Interviewer: The target is a Bola-like protein from Stramenopiles, and this sequence may be one domain of it: MNKLLSDALEADYVMVRDVSGGCGSMYQVLVVSSKFQGVPLVKQHRMVKDALKAEIADMHGLTVRTMTPEKFEAAKAAQGGQ
The starting binder is an antibody Fv, heavy chain H: and light chain L:, each numbered straight along its sequence: VH: EVQLQQSGAELVRPGALVKLSCKASGFTLTDYTTHWVKQRPEQGLELIGWIDPFRGKIIYDPKFQDKASITADTSSNTAYLQLSSLTSEDTAVYYCARGESEDKLYWGQGTTLTVSS VL: DIKMTQSPSSMSASLGESVTITCKASRDIYKFLSWYQQKPWKSPKTLIYYADDLMDGVPSRFSGSGSGQDYSLTISSLESDDTATYYCLQNHRNPHTFGSGTKLELK

Structure prediction before any mutation:
């Protein structure tokens, strides 16, 4: 999943977390990519789901977060600097 | 209204250098990408490269890396394409286009460049 | 570089017919593909981006589809105004590359 999202979205950072206790049926993902610049949030999430199309067929839950690299660096700075 | 106004037709000699302009109106050039596309007579489209002023990034197709120089001037809201060491192969129409990052292009009217001895 | 194989190179069709133009990428481009229309002596016009999203003002008789390496532009109910050359462009990886074009003529 991580490598697929990185390849599909040219991602700067990807975090994938199985939240189903290791069953592989529920995931949280964060994708950081410059391909999200100027893209409405709903479409950013659609781009992630499109990249995961085959993987999603067996999932019961998927929570998606998307950021541009600039937003991600700002979020890290706020967390680390506070 | 969003417009890209490209500079007028150019007739130049081989070996010369030319600088084509693309003036943006109705939007701030630095909030968008600018793409440059070449079309030789009766031929298809080729992307020369593009500039993302927000990220300070300029990307060229390798075929044009030694031929083209893409710049943007924020004070005049104008993008530029400079072509060097001109040959007859550089005779073409050159388009600029505004992108929302890498797609959703809005095209200028094109500039005809003729390289003739 | 990602190569885009566009077909057919030219075609003729009648008013009211439906036509399909295809582009095949040399690798997966994950729907990062756009379609352009160019009439003679005119600038290109963007029809579709992200494989299947219509640009504002483009008639719904234009549609895009595809995933992976294989993409299509379909024009339903052809009108005389649709006489043009059509190009695809992949924007998944640099350098972004165009297909060779499809010249559509009405009979």
Every structure here is a model, and every effect on binding comes from a computed score of the interface, not from an experiment. The first design changes L:Tyr30 to Phe, in CDR-L1. How does it fare?

Designer: It scores about level with the starting design, which stays the working design. L:Tyr30 sits against the target's Leu4 and Ala8, and L:Phe30 keeps both and also touches the target's Asp7. The ring probably matters more here than the hydroxyl.

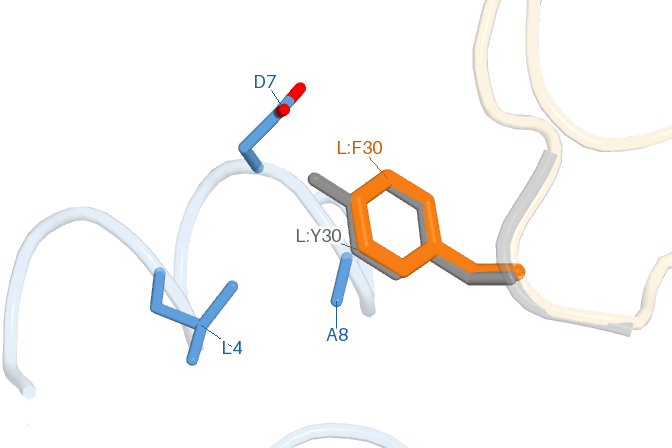
L:Tyr30 to Phe, old side chain in gray and new one in orange, beside the target's Leu4, Asp7 and Ala8 in blue. Dashes in these pictures mark polar contacts in a single prediction; only those that persist from model to model count as bonds in the text.

Interviewer: What about L:Tyr30 to Val at the same position?

Designer: That replacement is predicted to bind much worse, so the working design is unchanged. The model no longer places the complex with confidence, which leaves no new contacts to read. Valine is smaller and has no ring, so it probably fills the space by the target's Leu4 and Ala8 poorly.

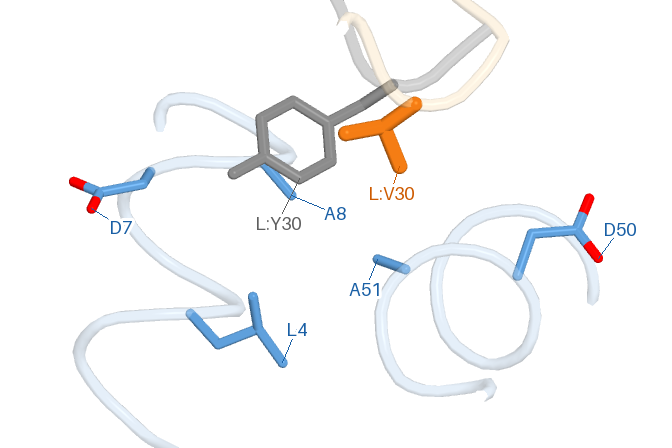
L:Tyr30 to Val, with the target's Leu4, Asp7, Ala8, Asp50 and Ala51.

Interviewer: The next design makes three replacements: H:Phe54 to Ile in CDR-H2, H:Glu102 to Asp in CDR-H3, and L:Tyr30 to Leu.

Designer: Computed binding goes down sharply, and none of the three is kept. In the working design H:Phe54 rests on the target's Glu70, while H:Glu102 forms a salt bridge with the target's Lys35, despite lying near the like-charged Glu10. The new pose is too uncertain to show which contacts survive. Two aromatic rings are lost at once, which may contribute, but the blame can't be divided.

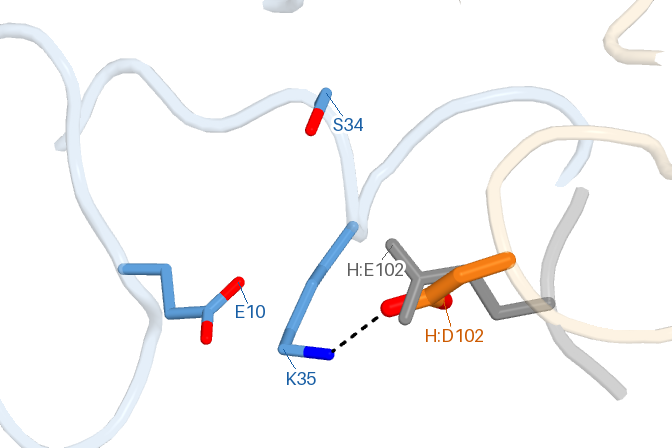
H:Glu102 to Asp, near the target's Glu10, Ser34 and Lys35.

Interviewer: Now H:Glu100 to Asn in CDR-H3, L:Asp53 to Lys in CDR-L2, and L:Arg93 to His in CDR-L3.

Designer: Together they are expected to hurt binding badly, and the working design stands. H:Glu100 only grazes the target's Gln37 and Gly38. L:Asp53 pairs with the target's Lys43 and Arg46, and L:Arg93 with its Glu10, while also hydrogen-bonding to the backbone of Asp7. L:Lys53 would set a positive charge against two others, a likely part of the problem, though the model settles on no reliable pose.

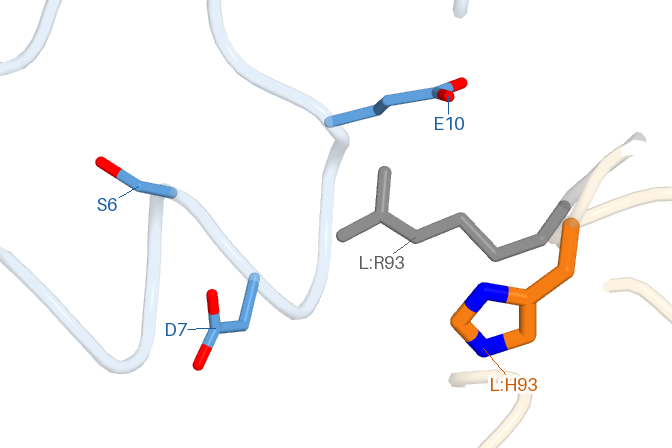
L:Arg93 to His, laid onto the earlier pose, with the target's Ser6, Asp7 and Glu10.

Interviewer: Then L:Tyr30 to Phe again, this time with L:Tyr50 to Gln in CDR-L2.

Designer: The pair scores far below the working design, which remains in place. L:Tyr50 lies across the target's Lys43, Arg46, Met47 and Asp50, and hydrogen-bonds to Asp50. Since L:Phe30 alone makes little difference, L:Gln50 is the likelier culprit. Glutamine is polar but lacks the broad aromatic face, which may be what this patch misses; the prediction is too unsure to confirm it.

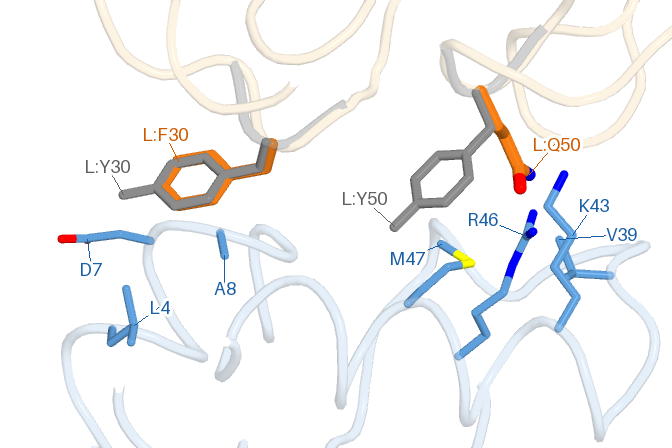
L:Tyr50 to Gln and L:Tyr30 to Phe, laid onto the earlier pose, with the target's Leu4, Asp7, Ala8, Val39, Lys43, Arg46 and Met47.

Interviewer: Next, H:Asp52 to Ser in CDR-H2, L:Tyr30 to Phe, and L:His92 to Gln in CDR-L3.

Designer: This design is predicted to bind better, and all three replacements carry forward into a new working design. L:Gln92 keeps what L:His92 has: side-chain hydrogen bonds to the backbone of the target's Asp7 and Ala8, and a backbone hydrogen bond to Lys35. L:Phe30 still covers Leu4 and Ala8, and H:52 has no steady contact before or after. Nearby, H:Pro53 gains the target's Gln37 and H:Phe54 gains Pro69, while H:Arg55 loses Ser34 and L:Tyr50 loses Lys43. The gain belongs to the set, as nothing separates H:Ser52 from L:Gln92.

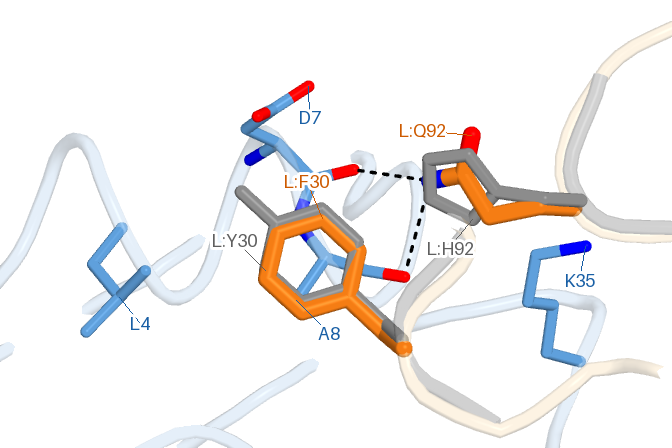
L:His92 to Gln and L:Tyr30 to Phe, with the target's Leu4, Asp7, Ala8 and Lys35.

Interviewer: From there, L:Arg27 to Phe in CDR-L1 and L:Gln92 to Arg.

Designer: Computed binding drops steeply, so both are left out. L:Arg27 holds a salt bridge with the target's Asp7, which phenylalanine, being uncharged, cannot make. L:Arg92 would also bring positive charge close to Lys35. Either could matter, but the complex is not confidently modelled and the two changes come together.

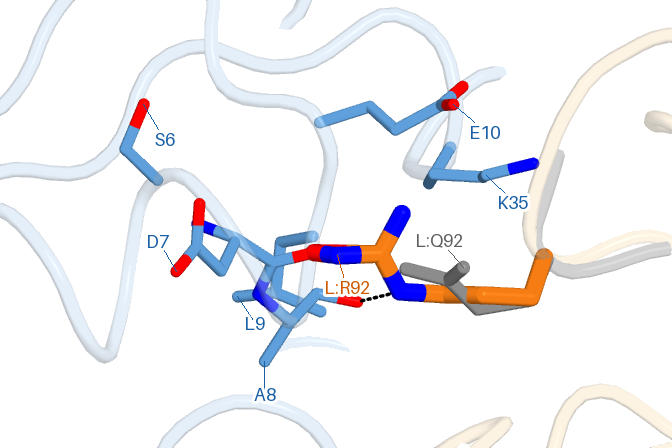
L:Gln92 to Arg, with the target's Ser6, Asp7, Ala8, Leu9, Glu10 and Lys35.

Interviewer: H:Phe54 to Tyr with H:Glu102 to Asp?

Designer: The pair is predicted to bind worse, and the working design holds. H:Tyr54 keeps the target's Pro69 and Glu70, but H:Asp102 loses the salt bridge that H:Glu102 makes with Lys35. Aspartate has the same charge on a shorter side chain, so reach is a plausible reason. L:Tyr50 regains Lys43, evidently not enough to compensate.

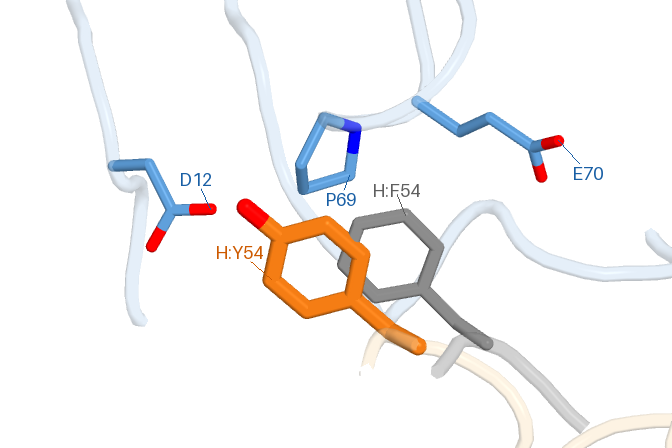
H:Phe54 to Tyr, with the target's Asp12, Pro69 and Glu70.

Interviewer: L:Phe30 to Leu, together with L:Tyr49 to Gln in the light-chain framework?

Designer: That is expected to destabilize the complex severely, and neither change is kept. L:Phe30 covers the target's Leu4 and Ala8, while L:Tyr49 is only marginally near Lys43. Leucine is greasy but has no ring, a possible weakness at this spot; with no dependable pose, the share due to L:Gln49 stays unknown.

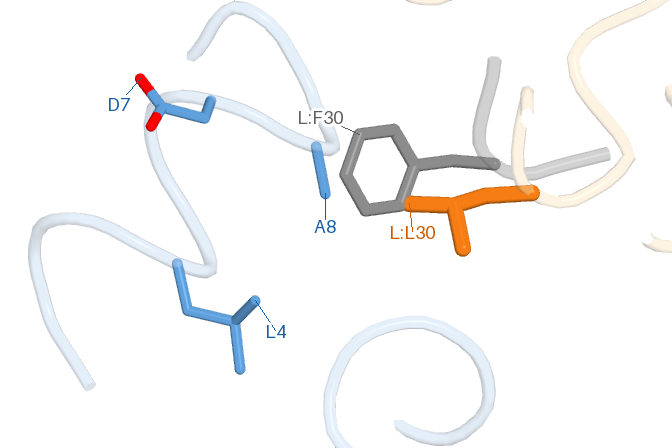
L:Phe30 to Leu, with the target's Leu4, Asp7 and Ala8.

Interviewer: Now H:Glu102 to Pro, L:Tyr49 to Phe and L:Tyr50 to Arg.

Designer: The trio scores far below the working design, which is retained. Proline cannot replace the charge that H:Glu102 offers the target's Lys35. L:Tyr50 touches Arg46 and Met47 and hydrogen-bonds to Asp50; arginine there would face the like charge of Arg46. Both are reasonable suspects, but the modelled interface is too uncertain to choose between them.

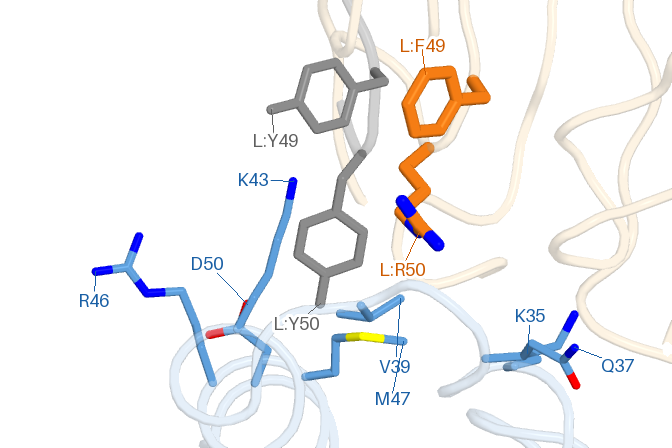
L:Tyr50 to Arg and L:Tyr49 to Phe, with the target's Lys35, Gln37, Val39, Lys43, Arg46, Met47 and Asp50.

Interviewer: H:Glu100 to Lys, L:Asp53 to Glu and L:Gln92 to Leu?

Designer: Predicted binding is much worse, and the working design does not change. H:Glu100 makes only glancing contact with the target, L:Asp53 pairs with Lys43 and Arg46, and L:Gln92 hydrogen-bonds to the backbone of Asp7 and Ala8. Leucine's side chain cannot make those bonds, but three changes at once leave the cause open.

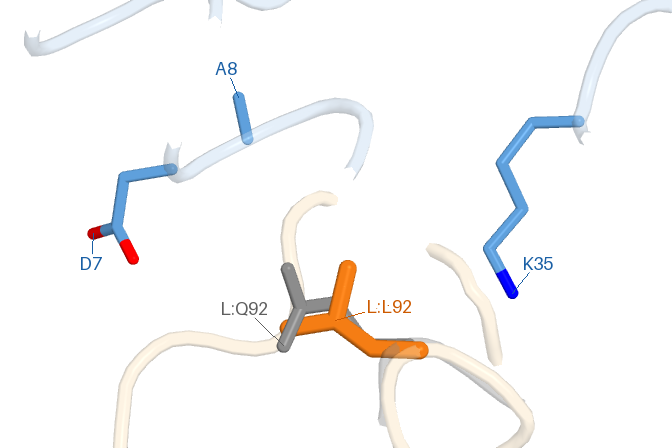
L:Gln92 to Leu, shown from the triple replacement, with the target's Asp7, Ala8 and Lys35.

Interviewer: And L:Gln92 to Leu by itself?

Designer: Alone, it is still predicted to bind much worse, so L:Gln92 stays. This replacement is therefore enough to sink a design without help from the other two. Losing the side chain's polarity may contribute, though without a trustworthy pose the contacts don't explain so large a drop.

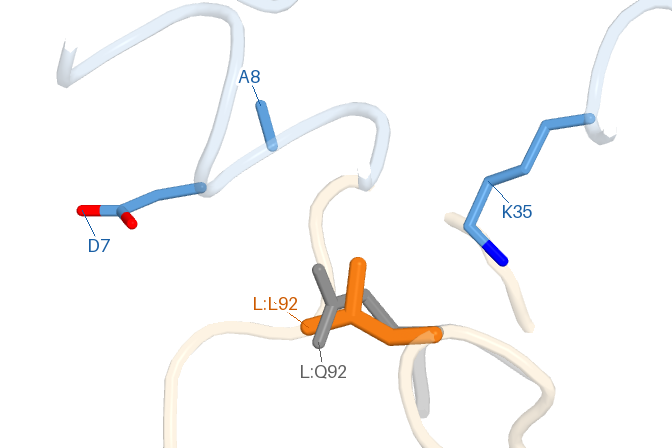
L:Gln92 to Leu as a single replacement, with the target's Asp7, Ala8 and Lys35.

Interviewer: H:Phe54 to Lys with L:Arg93 to Asn?

Designer: Computed binding goes down, though not catastrophically, and neither is adopted. H:Phe54 leaves the target's Pro69 and Glu70, and H:Lys54 merely skims Gln37. L:Arg93 gives up salt bridges with Asp7 and Glu10 and a hydrogen bond to the backbone of Asp7; L:Asn93 is left just brushing Glu10. Asparagine's lack of charge probably costs something here. H:Arg55, L:Tyr49 and L:Tyr50 pick up small contacts, and H:Pro53 loses Gln37.

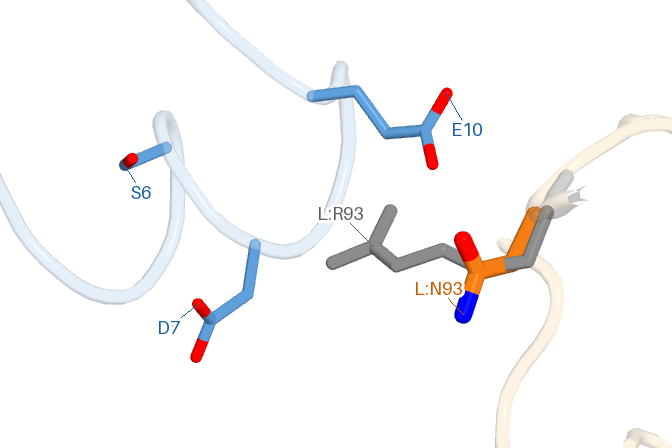
L:Arg93 to Asn, with the target's Ser6, Asp7 and Glu10.

Interviewer: Two in CDR-H1 next: H:Tyr32 to Ser and H:Thr34 to Ser.

Designer: The pair is predicted to stabilize the complex, and both join the working design. Neither position has a steady contact with the target before or after. The one listed change is L:Tyr50 resting on Lys43 again, which hardly accounts for the gain, and the two serines can't be judged separately.

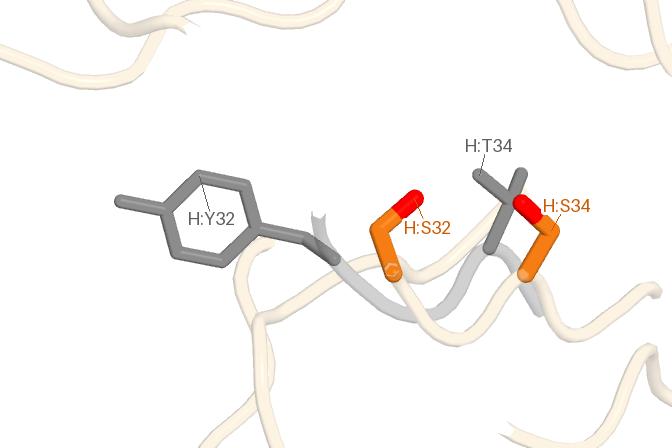
H:Tyr32 to Ser and H:Thr34 to Ser, with no target residue close enough to be drawn.

Interviewer: H:Ser101 to Asp in CDR-H3 and L:Lys31 to Tyr in CDR-L1?

Designer: This design is expected to bind far worse, and it is set aside. H:Ser101 touches the target's Gly38. L:Lys31 forms a salt bridge with Asp50, although the like-charged Arg46 is close by. Tyrosine has no positive charge to offer Asp50, which may be part of the loss, but the pose is unreliable and H:Asp101 may share the blame.

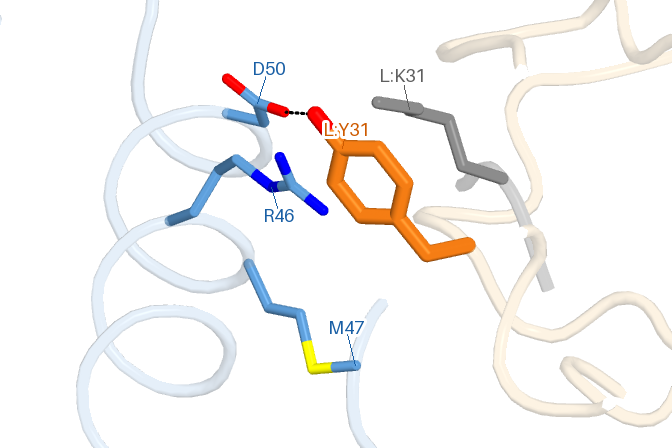
L:Lys31 to Tyr, with the target's Arg46, Met47 and Asp50.

Interviewer: H:Phe54 to Tyr, H:Glu100 to Pro and L:Gln92 to Ala, all together?

Designer: The score barely moves, so the working design stays as it is. H:Tyr54 keeps the target's Pro69 but not Glu70, and H:Pro100 grazes Gln37 and Gly38 just as H:Glu100 does. L:Ala92 loses all its hydrogen bonds, leaving faint contact with Glu10 and Lys35. A benefit from one replacement may be hiding a cost from another. It also suggests that missing hydrogen bonds alone don't explain L:Leu92's failure.

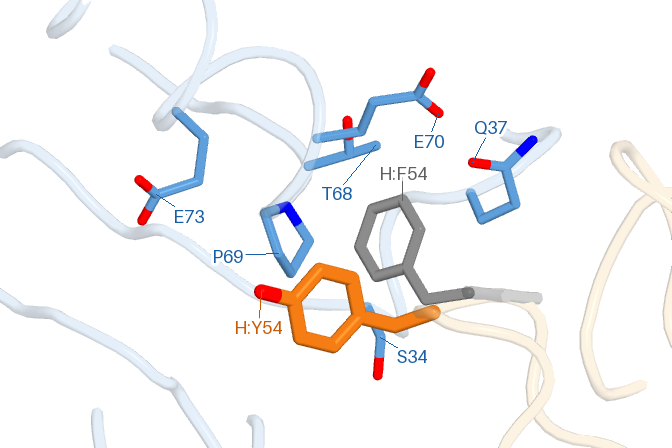
H:Phe54 to Tyr, with the target's Ser34, Gln37, Thr68, Pro69, Glu70 and Glu73.

Interviewer: H:Ser101 to Trp, L:Phe30 to Ile and L:Tyr50 to Arg?

Designer: Together they are predicted to bind much worse, and none is kept. L:Phe30 gives up its ring beside the target's Leu4 and Ala8, and L:Arg50 would meet the positive Lys43 and Arg46. Both are plausible faults, as is the bulk of H:Trp101 by Gly38, but the model offers no firm placement to rank them.

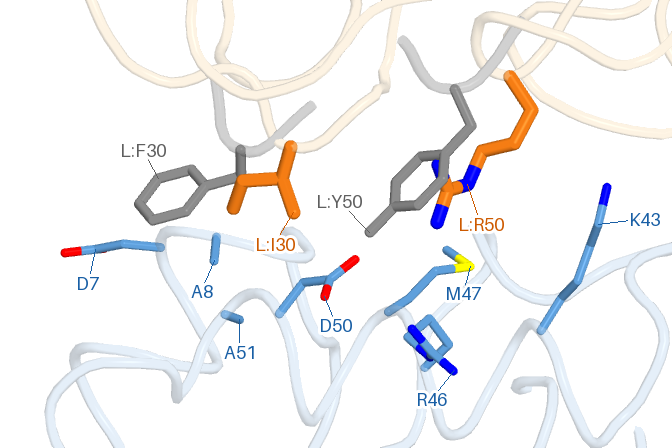
L:Tyr50 to Arg and L:Phe30 to Ile, with the target's Asp7, Ala8, Lys43, Arg46, Met47, Asp50 and Ala51.

Interviewer: And H:Glu100 to Pro on its own?

Designer: It scores above the working design and is carried forward. The contacts don't say why: both side chains only skirt the target's Gln37 and Gly38. Being a single replacement, though, it earns the predicted gain itself.

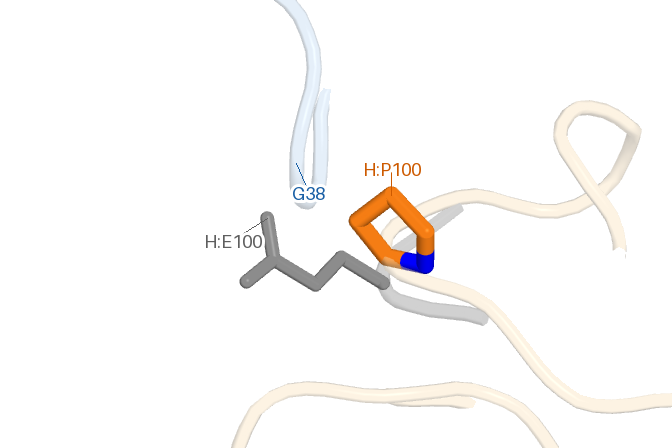
H:Glu100 to Pro, with the target's Gly38.

Interviewer: Where does that leave the sequence?

Designer: This last working design is the best overall, and it is predicted to bind far better than the start. It carries H:Tyr32 to Ser, H:Thr34 to Ser, H:Asp52 to Ser, H:Glu100 to Pro, L:Tyr30 to Phe and L:His92 to Gln: VH: EVQLQQSGAELVRPGALVKLSCKASGFTLTDSTSHWVKQRPEQGLELIGWISPFRGKIIYDPKFQDKASITADTSSNTAYLQLSSLTSEDTAVYYCARGPSEDKLYWGQGTTLTVSS VL: DIKMTQSPSSMSASLGESVTITCKASRDIFKFLSWYQQKPWKSPKTLIYYADDLMDGVPSRFSGSGSGQDYSLTISSLESDDTATYYCLQNQRNPHTFGSGTKLELK

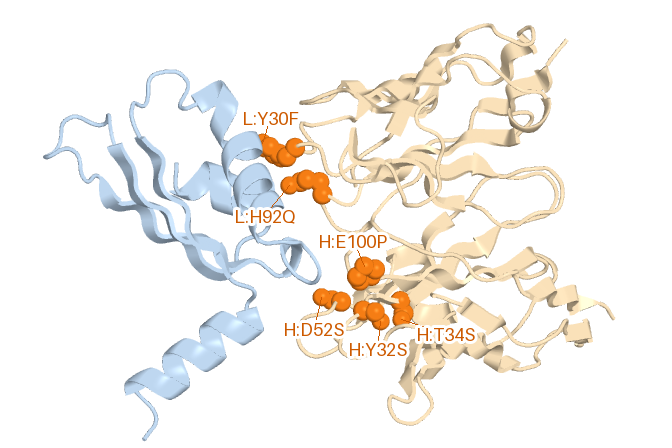
The whole final complex, target in pale blue and binder in pale orange, with the side chains that differ from the start as orange spheres.

Interviewer: So what does this target want from a binder?

Designer: The predictions favor a light chain that does most of the work. At L:30 they favor an aromatic ring against the target's Leu4 and Ala8: valine fails alone, and leucine and isoleucine appear only in failing groups. L:50 favors tyrosine over glutamine or arginine, beside Lys43, Arg46, Met47 and Asp50. At L:92, glutamine or histidine suits the backbone of Asp7 and Ala8; leucine is best avoided, while alanine's cost is unclear.

Charge should be matched. Positive L:Arg27 and L:Arg93 face the target's Asp7, and L:Lys31 faces Asp50. Negative L:Asp52 and L:Asp53 face Lys43 and Arg46, and H:Glu102 faces Lys35. Changes at these positions, apart from the untested L:Asp52, appear only in groups that score worse, so their separate costs remain uncertain.

On the heavy chain, an aromatic at H:54 suits Pro69 and Glu70, with isoleucine and lysine found only in losing groups. Proline is favored at H:100. That gain, like the one from the CDR-H1 serines, is a reminder that positions with little or no contact can still shift the prediction.